# Antibody Fv variants against a FeoA-like domain protein

The target is the ferrous iron transporter FeoA-like domain-containing protein.

Target sequence: MFIYRHRHHHRDTETDKTSLADIDDGQSGTIVSIFGGRALTKRLADLGLKEGTQIKVIGKTLFSGPVQIEVCGSRLALGRGLASKIIMELK

Starting Fv, with heavy (H:) and light (L:) chains each numbered sequentially: VH: QVQLVQSGAEVKKPGASVKVSCKASGYTSTDENMHWVRQAPGQGLEWMGRIEILFGFTKYAPRLQDRVTMTRDTSTSTVYMELSSLRSEDTAVYYCARHNYETEEEYWGQGTTVTVSS VL: DVVMTQSPLSLPVTLGQPASISCKSSQSLLNFYGTNGLHWFQQRPGQSPRRLIYKASIRDSGVPDRFSGSGSGTDFTLKISRVEAEDVGVYYCMQTKQYPLTFGQGTRLEIK

Structure prediction before any mutation:
Amino acid sequence: MFIYRHRHHHRDTETDKTSLADIDDGQSGTIVSIFGGRALTKRLADLGLKEGTQIKVIGKTLFSGPVQIEVCGSRLALGRGLASKIIMELK
Amino acid sequence: QVQLVQSGAEVKKPGASVKVSCKASGYTSTDENMHWVRQAPGQGLEWMGRIEILFGFTKYAPRLQDRVTMTRDTSTSTVYMELSSLRSEDTAVYYCARHNYETEEEYWGQGTTVTVSS
Amino acid sequence: DVVMTQSPLSLPVTLGQPASISCKSSQSLLNFYGTNGLHWFQQRPGQSPRRLIYKASIRDSGVPDRFSGSGSGTDFTLKISRVEAEDVGVYYCMQTKQYPLTFGQGTRLEIK
């Protein structure tokens, strides 16, 4: 697809970004937004998960179950529903 | 209970596109993926891809990713699968399958026959 | 891609006798928290596939208890303790460890 940048960037599609739950094992990305209310966003920030945070996915299943991640050298497990609400940009 | 009702059979010529719909009735949630699986006559099952209902994120089988597009319309509880540049080997029954990733519940549509012939 | 290999591909069985279907994967399906991304489906003649067993051993709702799944890692088995006429169809294993999701070739169960 040939893109003229100013005119063809009127609209991002959901296919340009992905959820944390959909990042492949061993891949890294940066949080770009969190879908949820202020309480959820605050809770995640207290765990070190906010916009701009880099995350590496250590492991997950594709259908259900937690997503194991690495943030600043520490490992966390996030429920699938929560991981699905964390929107990422891959590196 | 939840039921998945797919659009009717299609006959297409090579090079055309087909768009199959899959509508959920009954109670549904956004904690779900909708998968598409096809089965050529006399053959086994082939996974085509899936779409996540809440945000519409997709994953496609690499063999098909240049030709398949999945979309959803949450206001009508309907998911669509469009396959372009059809070939005779795309003749198959196309199934939608819904999977709830919080509860593990899974439901299948009745199948949609797509015939590609000249 | 993860290759799923079923055996046998054709399984004639006498009514009331047990049946056993093997599924082998080219990679381990065991995930980081100890469950297997391996599932079993039944497709009766003229019908859509129906999931019987998920995560190798968990029976789906409404599935008769004569069906059981076992195995871990790369070797999995579906067993039917006493085959009934309604069990005629094709059985598929499927893996969900990594994309693309892949099925075995299918095992056709017939009454002899």

All structures and outcomes here come from computational prediction rather than measurement.

## Trial 1. H:F55Y and H:F57S

In CDR-H2, H:Phe55 rests against target Phe35 and Ile87, while H:Phe57 covers target Lys17, Thr18, Ser19 and Ile87. Together, H:F55Y and H:F57S are predicted to destabilize binding, and the starting design remains the parent sequence. No reliable pose emerges. Both mutations add polarity and serine removes a ring, which may weaken nonpolar packing, but their effects cannot be separated.

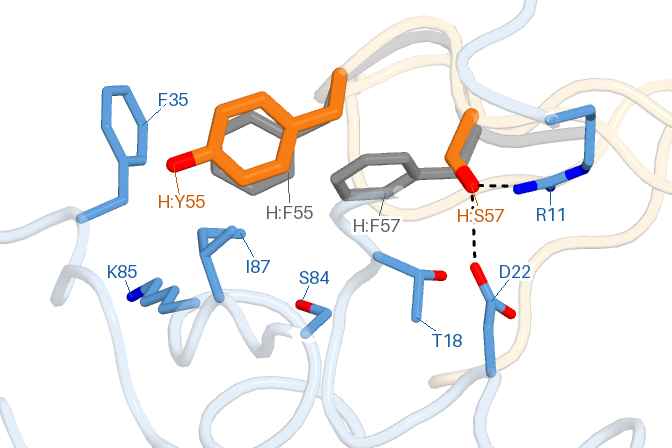
H:F55Y and H:F57S near target Thr18, Phe35 and Ile87, with old side chains gray, new ones orange and target residues blue. Each close-up shows one of several predicted models, with close polar atoms joined by dashes; some don't hold up in repeat predictions, and the text doesn't count them.

## Trial 2. H:E104D

H:Glu104 in CDR-H3 hydrogen-bonds to Ser64 in a target loop. Introduced into the parent sequence, H:E104D produces a predicted gain in binding and is carried forward. Aspartate keeps the bond, while the pose shifts and H:Tyr101 leaves target Ser64. The shorter side chain may allow better seating with the same charge.

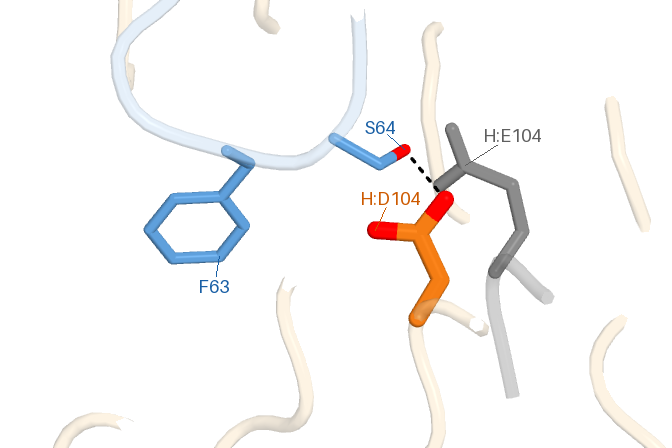
H:E104D beside target Phe63 and Ser64.

## Trial 3. H:D31E and L:F32T

H:Asp31 in CDR-H1 forms a salt bridge with target Lys85, and L:Phe32 in CDR-L1 lies against target Gly59, Lys60, Pro66 and Gln68. Introducing H:D31E and L:F32T gives a large decline in predicted binding, and neither is kept. The complex cannot be modelled with confidence. Losing the broad aromatic surface is a plausible cause, although the longer acid could also contribute.

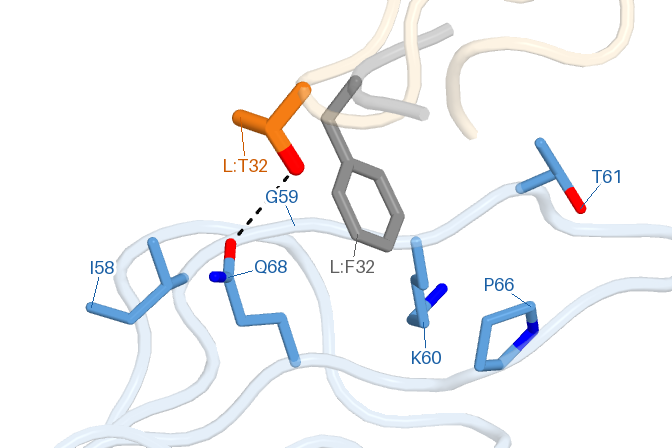
L:F32T near target Gly59, Lys60, Pro66 and Gln68.

## Trial 4. H:F57I

H:F57I replaces the ring that spans target strand residues Lys17, Thr18, Ser19 and Ile87. In this mutant, predicted binding is greatly diminished, so the parent sequence stands. No dependable pose is obtained. Hydrophobicity alone seems insufficient here, perhaps because branched isoleucine cannot reproduce the flat face of phenylalanine.

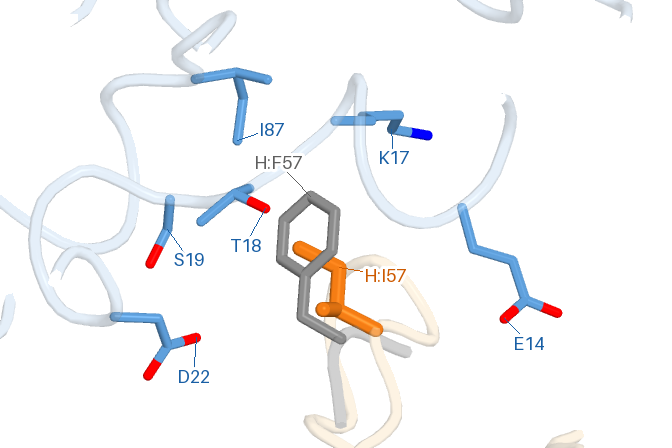
H:F57I beside target Lys17, Thr18, Ser19 and Ile87.

## Trial 5. H:E102L and L:T96I

H:Glu102 in CDR-H3 hydrogen-bonds to the backbone of target Gly81, and L:Thr96 in CDR-L3 contacts target Phe63. The combination of H:E102L and L:T96I is predicted to stabilize binding, and both are retained.

H:Leu102 only grazes target Arg80 and Gly81, while L:Ile96 stays against target Phe63. L:Tyr33 gains contact with target Lys60 and hydrogen bonds to the backbone of target Pro66 and Gln68. Isoleucine plausibly suits the nonpolar Phe63 ring better than threonine does, but neither mutation can be credited alone.

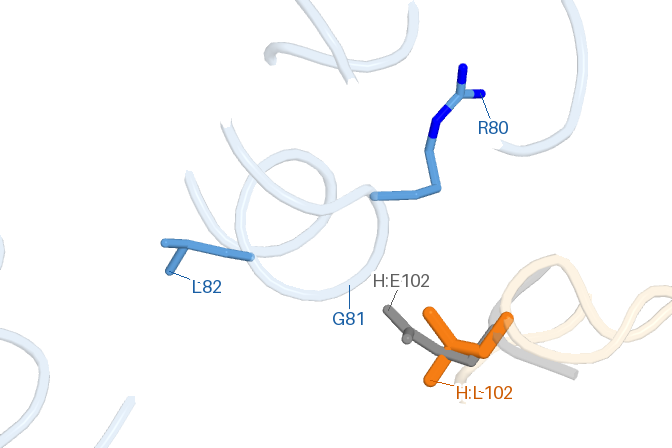
H:E102L near target Arg80, Gly81 and Leu82.

## Trial 6. L:G37D

L:Gly37 in CDR-L1 has no persistent contact with the target. Placed in the parent sequence, L:G37D produces a gain in computed binding and is kept. The aspartate just brushes target Thr61, and L:Tyr33 loses its bond to the backbone of target Gln68. These contacts do not explain the gain.

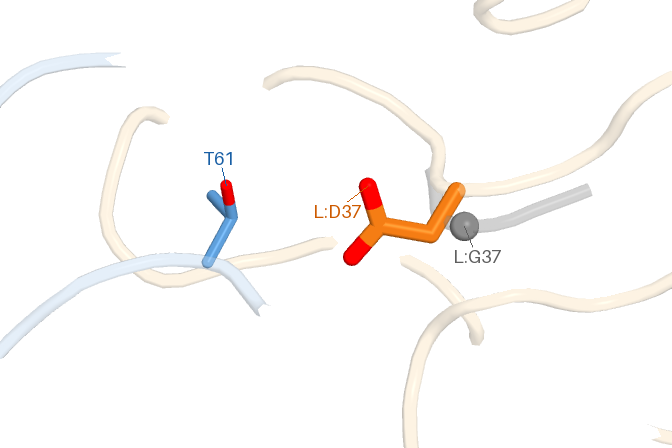
L:G37D beside target Thr61.

## Trial 7. H:N33D and H:F55L

H:Asn33 in CDR-H1 makes no lasting target contact, whereas H:Phe55 touches target Phe35, Lys85 and Ile87. Introducing H:N33D and H:F55L gives essentially no shift in predicted binding, and the parent sequence is unchanged.

H:Asp33 forms a salt bridge with target Arg80, and H:Leu55 keeps target Phe35 and Ile87 but loses Lys85. H:Leu54 gains target Phe35, and H:Tyr101 exchanges target Ser84 for Ser64. The new bridge may only repay the cost of desolvating its charges, or the mutations may offset each other.

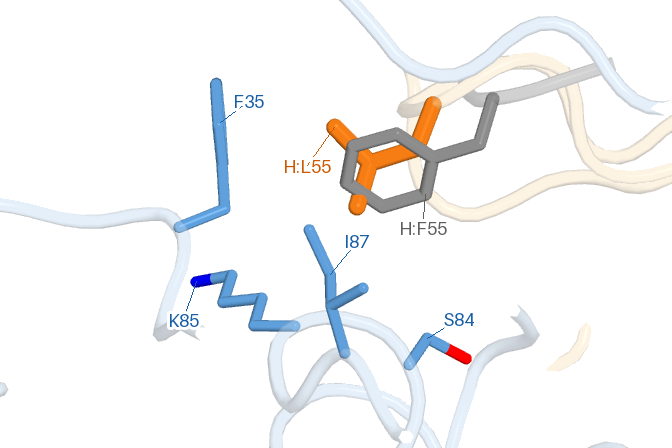
H:F55L near target Phe35, Lys85 and Ile87.

## Trial 8. H:F55P

H:F55P removes the same ring from target Phe35, Lys85 and Ile87. The mutant shows diminished predicted binding and is set aside. Proline still reaches target Phe35 and Ile87, but several contacts disappear, including the bond from H:Asp104 to target Ser64. H:Glu52 gains a hydrogen bond to target Ser19 but approaches the like charge of target Asp22. Proline's constrained backbone may alter how CDR-H2 sits, with effects across the interface.

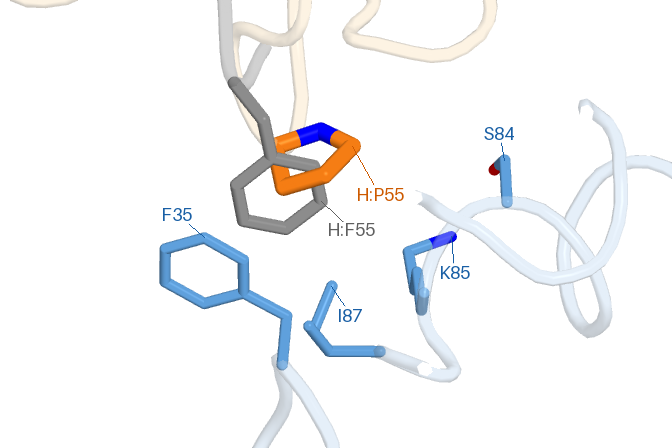
H:F55P near target Phe35, Lys85 and Ile87.

## Trial 9. H:Y101W and L:F32Y

H:Tyr101 in CDR-H3 lies on target helix residues Arg80 and Ser84, and L:Phe32 now meets target Ile58, Gly59 and Gln68. H:Y101W with L:F32Y is predicted to be strongly destabilizing for binding, and both are dropped.

Tryptophan keeps both helix contacts, but L:Tyr32 loses target Ile58. H:Leu54 leaves target Lys85, and H:Asp104 no longer bonds to target Ser64. Extra bulk at either site, or a hydroxyl near nonpolar Ile58, may disturb the fit.

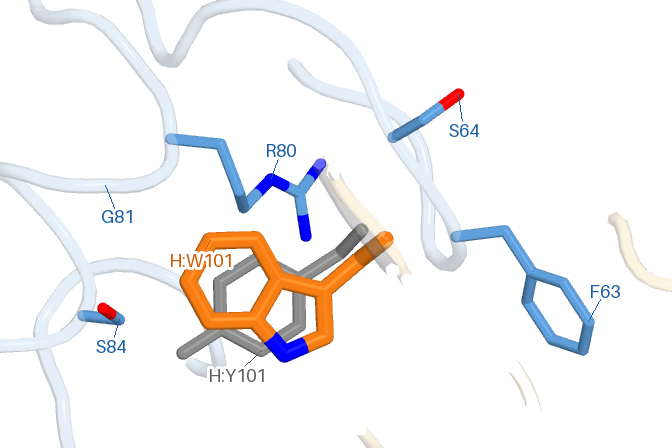
H:Y101W near target Ser64, Arg80 and Ser84.

## Trial 10. H:F57Y and H:K59R

H:Phe57 covers target Lys17, Thr18, Ser19 and Ile87, while nearby H:Lys59 only skims target Asp22. Introduced into the parent sequence, H:F57Y and H:K59R produce a large predicted loss in binding and are not retained.

H:Arg59 bonds to the backbone of target Asp22 and forms a salt bridge with target Asp24. However, H:Tyr57 loses target Ser19 and Ile87, and H:Leu54 and H:Phe55 both leave target Lys85. The new polar contacts apparently cannot compensate for the lost packing.

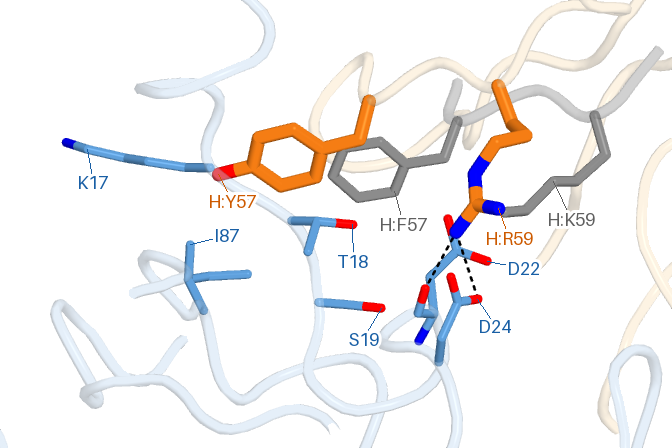
H:F57Y and H:K59R near target Lys17, Ser19, Asp22 and Asp24.

## Trial 11. H:R50G

H:Arg50 in CDR-H2 forms a salt bridge with Asp22 in a target helix. Introducing H:R50G brings a steep decline in predicted binding, so arginine stays. The variant has no reliable pose. The loss probably reflects removal of the charge pair, although glycine could also leave a cavity or loosen the backbone.

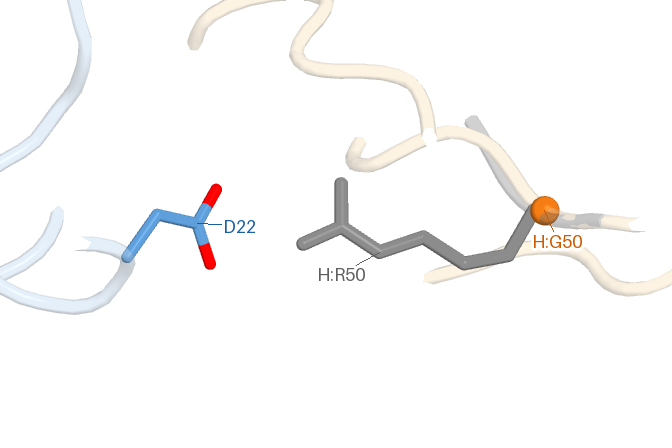
H:R50G laid onto the pose of the parent sequence, beside target Asp22.

## Trial 12. L:D37H

L:D37H replaces the aspartate that lightly touches target Thr61. Predicted binding is sharply diminished in this mutant, and aspartate is kept. The binder cannot be placed confidently on the target. Since both glycine and aspartate fare better, the imidazole ring may be too bulky here, and the lost negative charge may also matter.

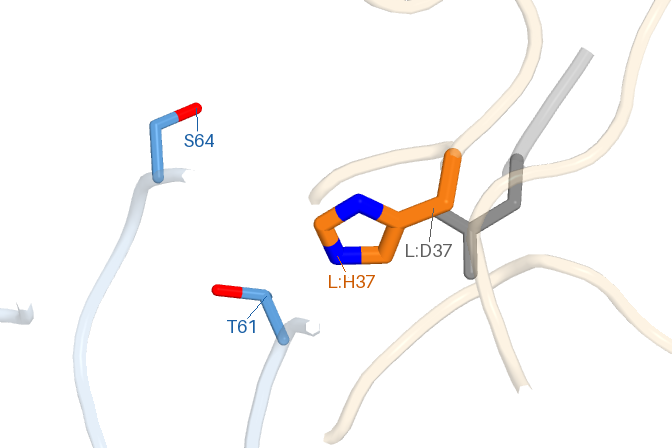
L:D37H near target Thr61 and Ser64.

## Trial 13. H:F57L and H:H99Y

H:Phe57 lies across target Lys17 to Ser19 and Ile87, and H:His99 in CDR-H3 contacts target Phe63. H:F57L and H:H99Y together are predicted to destabilize binding severely, and neither is adopted.

H:Leu57 makes only marginal contact with target Ser19 and Asp22. H:Tyr99 touches target Phe63 and Ser64, while H:Asp104 loses its bond to that serine. Poorer strand coverage, crowding by tyrosine, or both could be responsible.

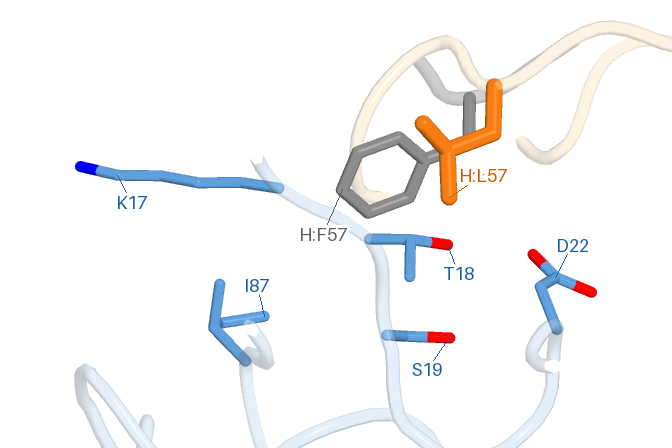
H:F57L near target Lys17, Thr18, Ser19 and Asp22.

## Trial 14. L:Y33D

L:Tyr33 in CDR-L1 rests on target Lys60, Thr61 and Pro66 and hydrogen-bonds to that proline's backbone. In the parent sequence, L:Y33D produces a loss in modelled binding and is discarded. Aspartate scarcely reaches target Thr61 and Pro66, and L:Phe32 loses target Ile58. A short carboxylate likely cannot replace either the ring's packing or its hydroxyl donor.

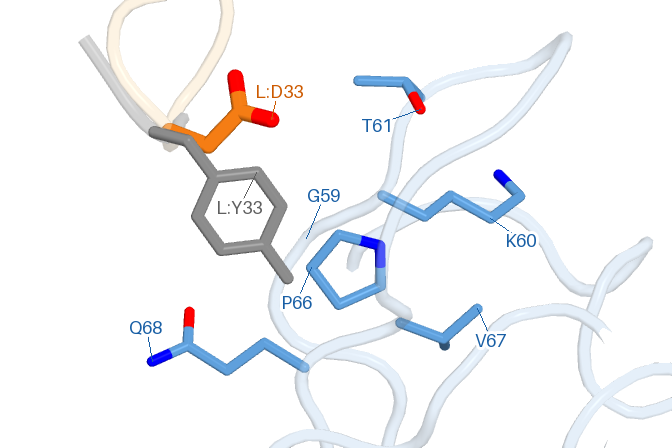
L:Y33D beside target Lys60, Thr61 and Pro66.

## Trial 15. L:N31R

L:Asn31 in CDR-L1 sits against target Thr61. Introducing L:N31R gives a large decline in computed binding, so asparagine remains. Arginine keeps that contact, forms a salt bridge with target Asp25 and bonds to the backbone of target Lys60, while L:Lys55 bonds to target Ser64. However, L:Tyr33 loses target Lys60, and H:Leu54 and H:Phe55 lose target Lys85. Accommodating the long side chain may displace more valuable packing.

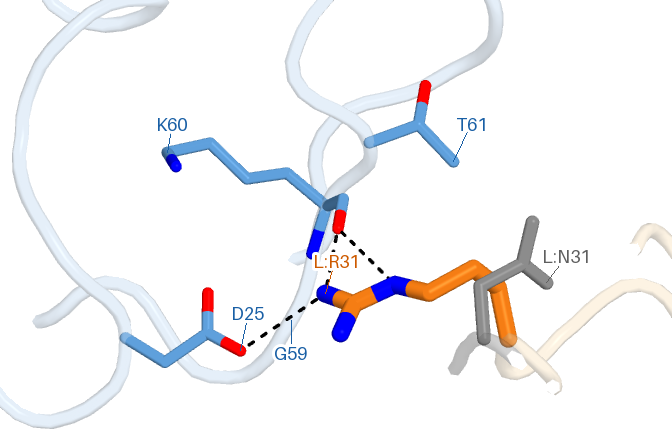
L:N31R near target Asp25, Lys60 and Thr61.

## Trial 16. H:F55L and H:E105D

H:Phe55 contacts target Phe35, Lys85 and Ile87, whereas H:Glu105 in CDR-H3 has no stable target partner. The mutant carrying H:F55L and H:E105D shows enhanced predicted binding, and both mutations are kept.

H:Leu55 retains target Phe35 and Ile87, H:Leu54 gains target Phe35, and H:Phe57 loses target Ile87. H:Asp105 also lacks a steady contact. Because H:F55L is neutral when paired with H:N33D, an indirect effect of H:Asp105 on its loop is possible, but the contacts do not settle the cause.

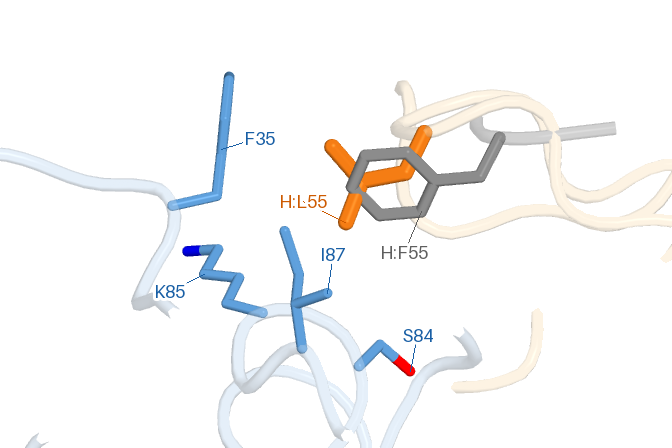
H:F55L beside target Phe35, Lys85 and Ile87.

## What the predictions favor

The best design carries H:F55L, H:E102L, H:E104D, H:E105D, L:G37D and L:T96I. Its interface is modelled confidently, and its predicted binding is far better than that of the starting Fv.

Final sequence: VH: QVQLVQSGAEVKKPGASVKVSCKASGYTSTDENMHWVRQAPGQGLEWMGRIEILLGFTKYAPRLQDRVTMTRDTSTSTVYMELSSLRSEDTAVYYCARHNYLTDDEYWGQGTTVTVSS VL: DVVMTQSPLSLPVTLGQPASISCKSSQSLLNFYGTNDLHWFQQRPGQSPRRLIYKASIRDSGVPDRFSGSGSGTDFTLKISRVEAEDVGVYYCMQIKQYPLTFGQGTRLEIK

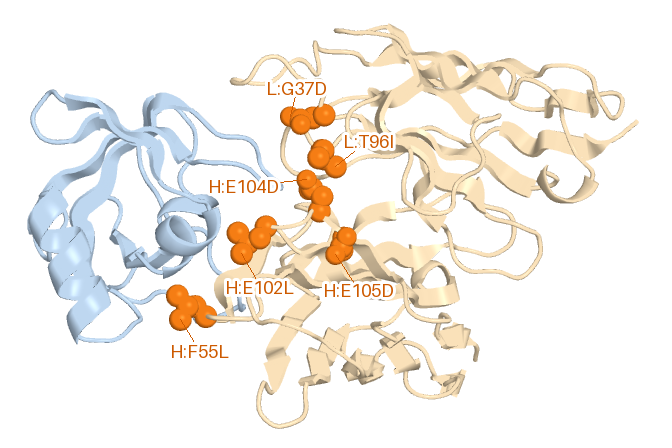
The final complex, with the target pale blue, the binder pale orange and side chains that differ from the start as orange spheres.

Around target Phe63, the predictions favor a pocket formed by H:His35, H:His99, L:Ile96 and L:Leu101, with L:Tyr99 on neighboring target Leu62 and a short acid, H:Asp104, bonding to target Ser64. Aromatic L:Phe32 and L:Tyr33 cover the same target loop and its flanking strands. Near target Thr61, compact polar residues, L:Asn31 and L:Asp37, are preferred.

In CDR-H2, the predictions favor the flat ring of H:Phe57 over target Lys17 to Ser19 and the positive charge of H:Arg50 opposite target Asp22. Nonpolar H:Leu54 and H:Leu55 suit target Phe35, while H:Tyr101 and H:Leu102 of CDR-H3 meet the target helix at Arg80.

The predictions disfavor replacing H:Phe57, removing H:Arg50, proline at H:55, aspartate at L:33, and bulky residues at L:31 or L:37. Both variants that alter L:Phe32 also fare poorly, though each carries a second mutation. No variant that adds a salt bridge improves predicted binding, so preserving existing packing appears more valuable than adding charge pairs.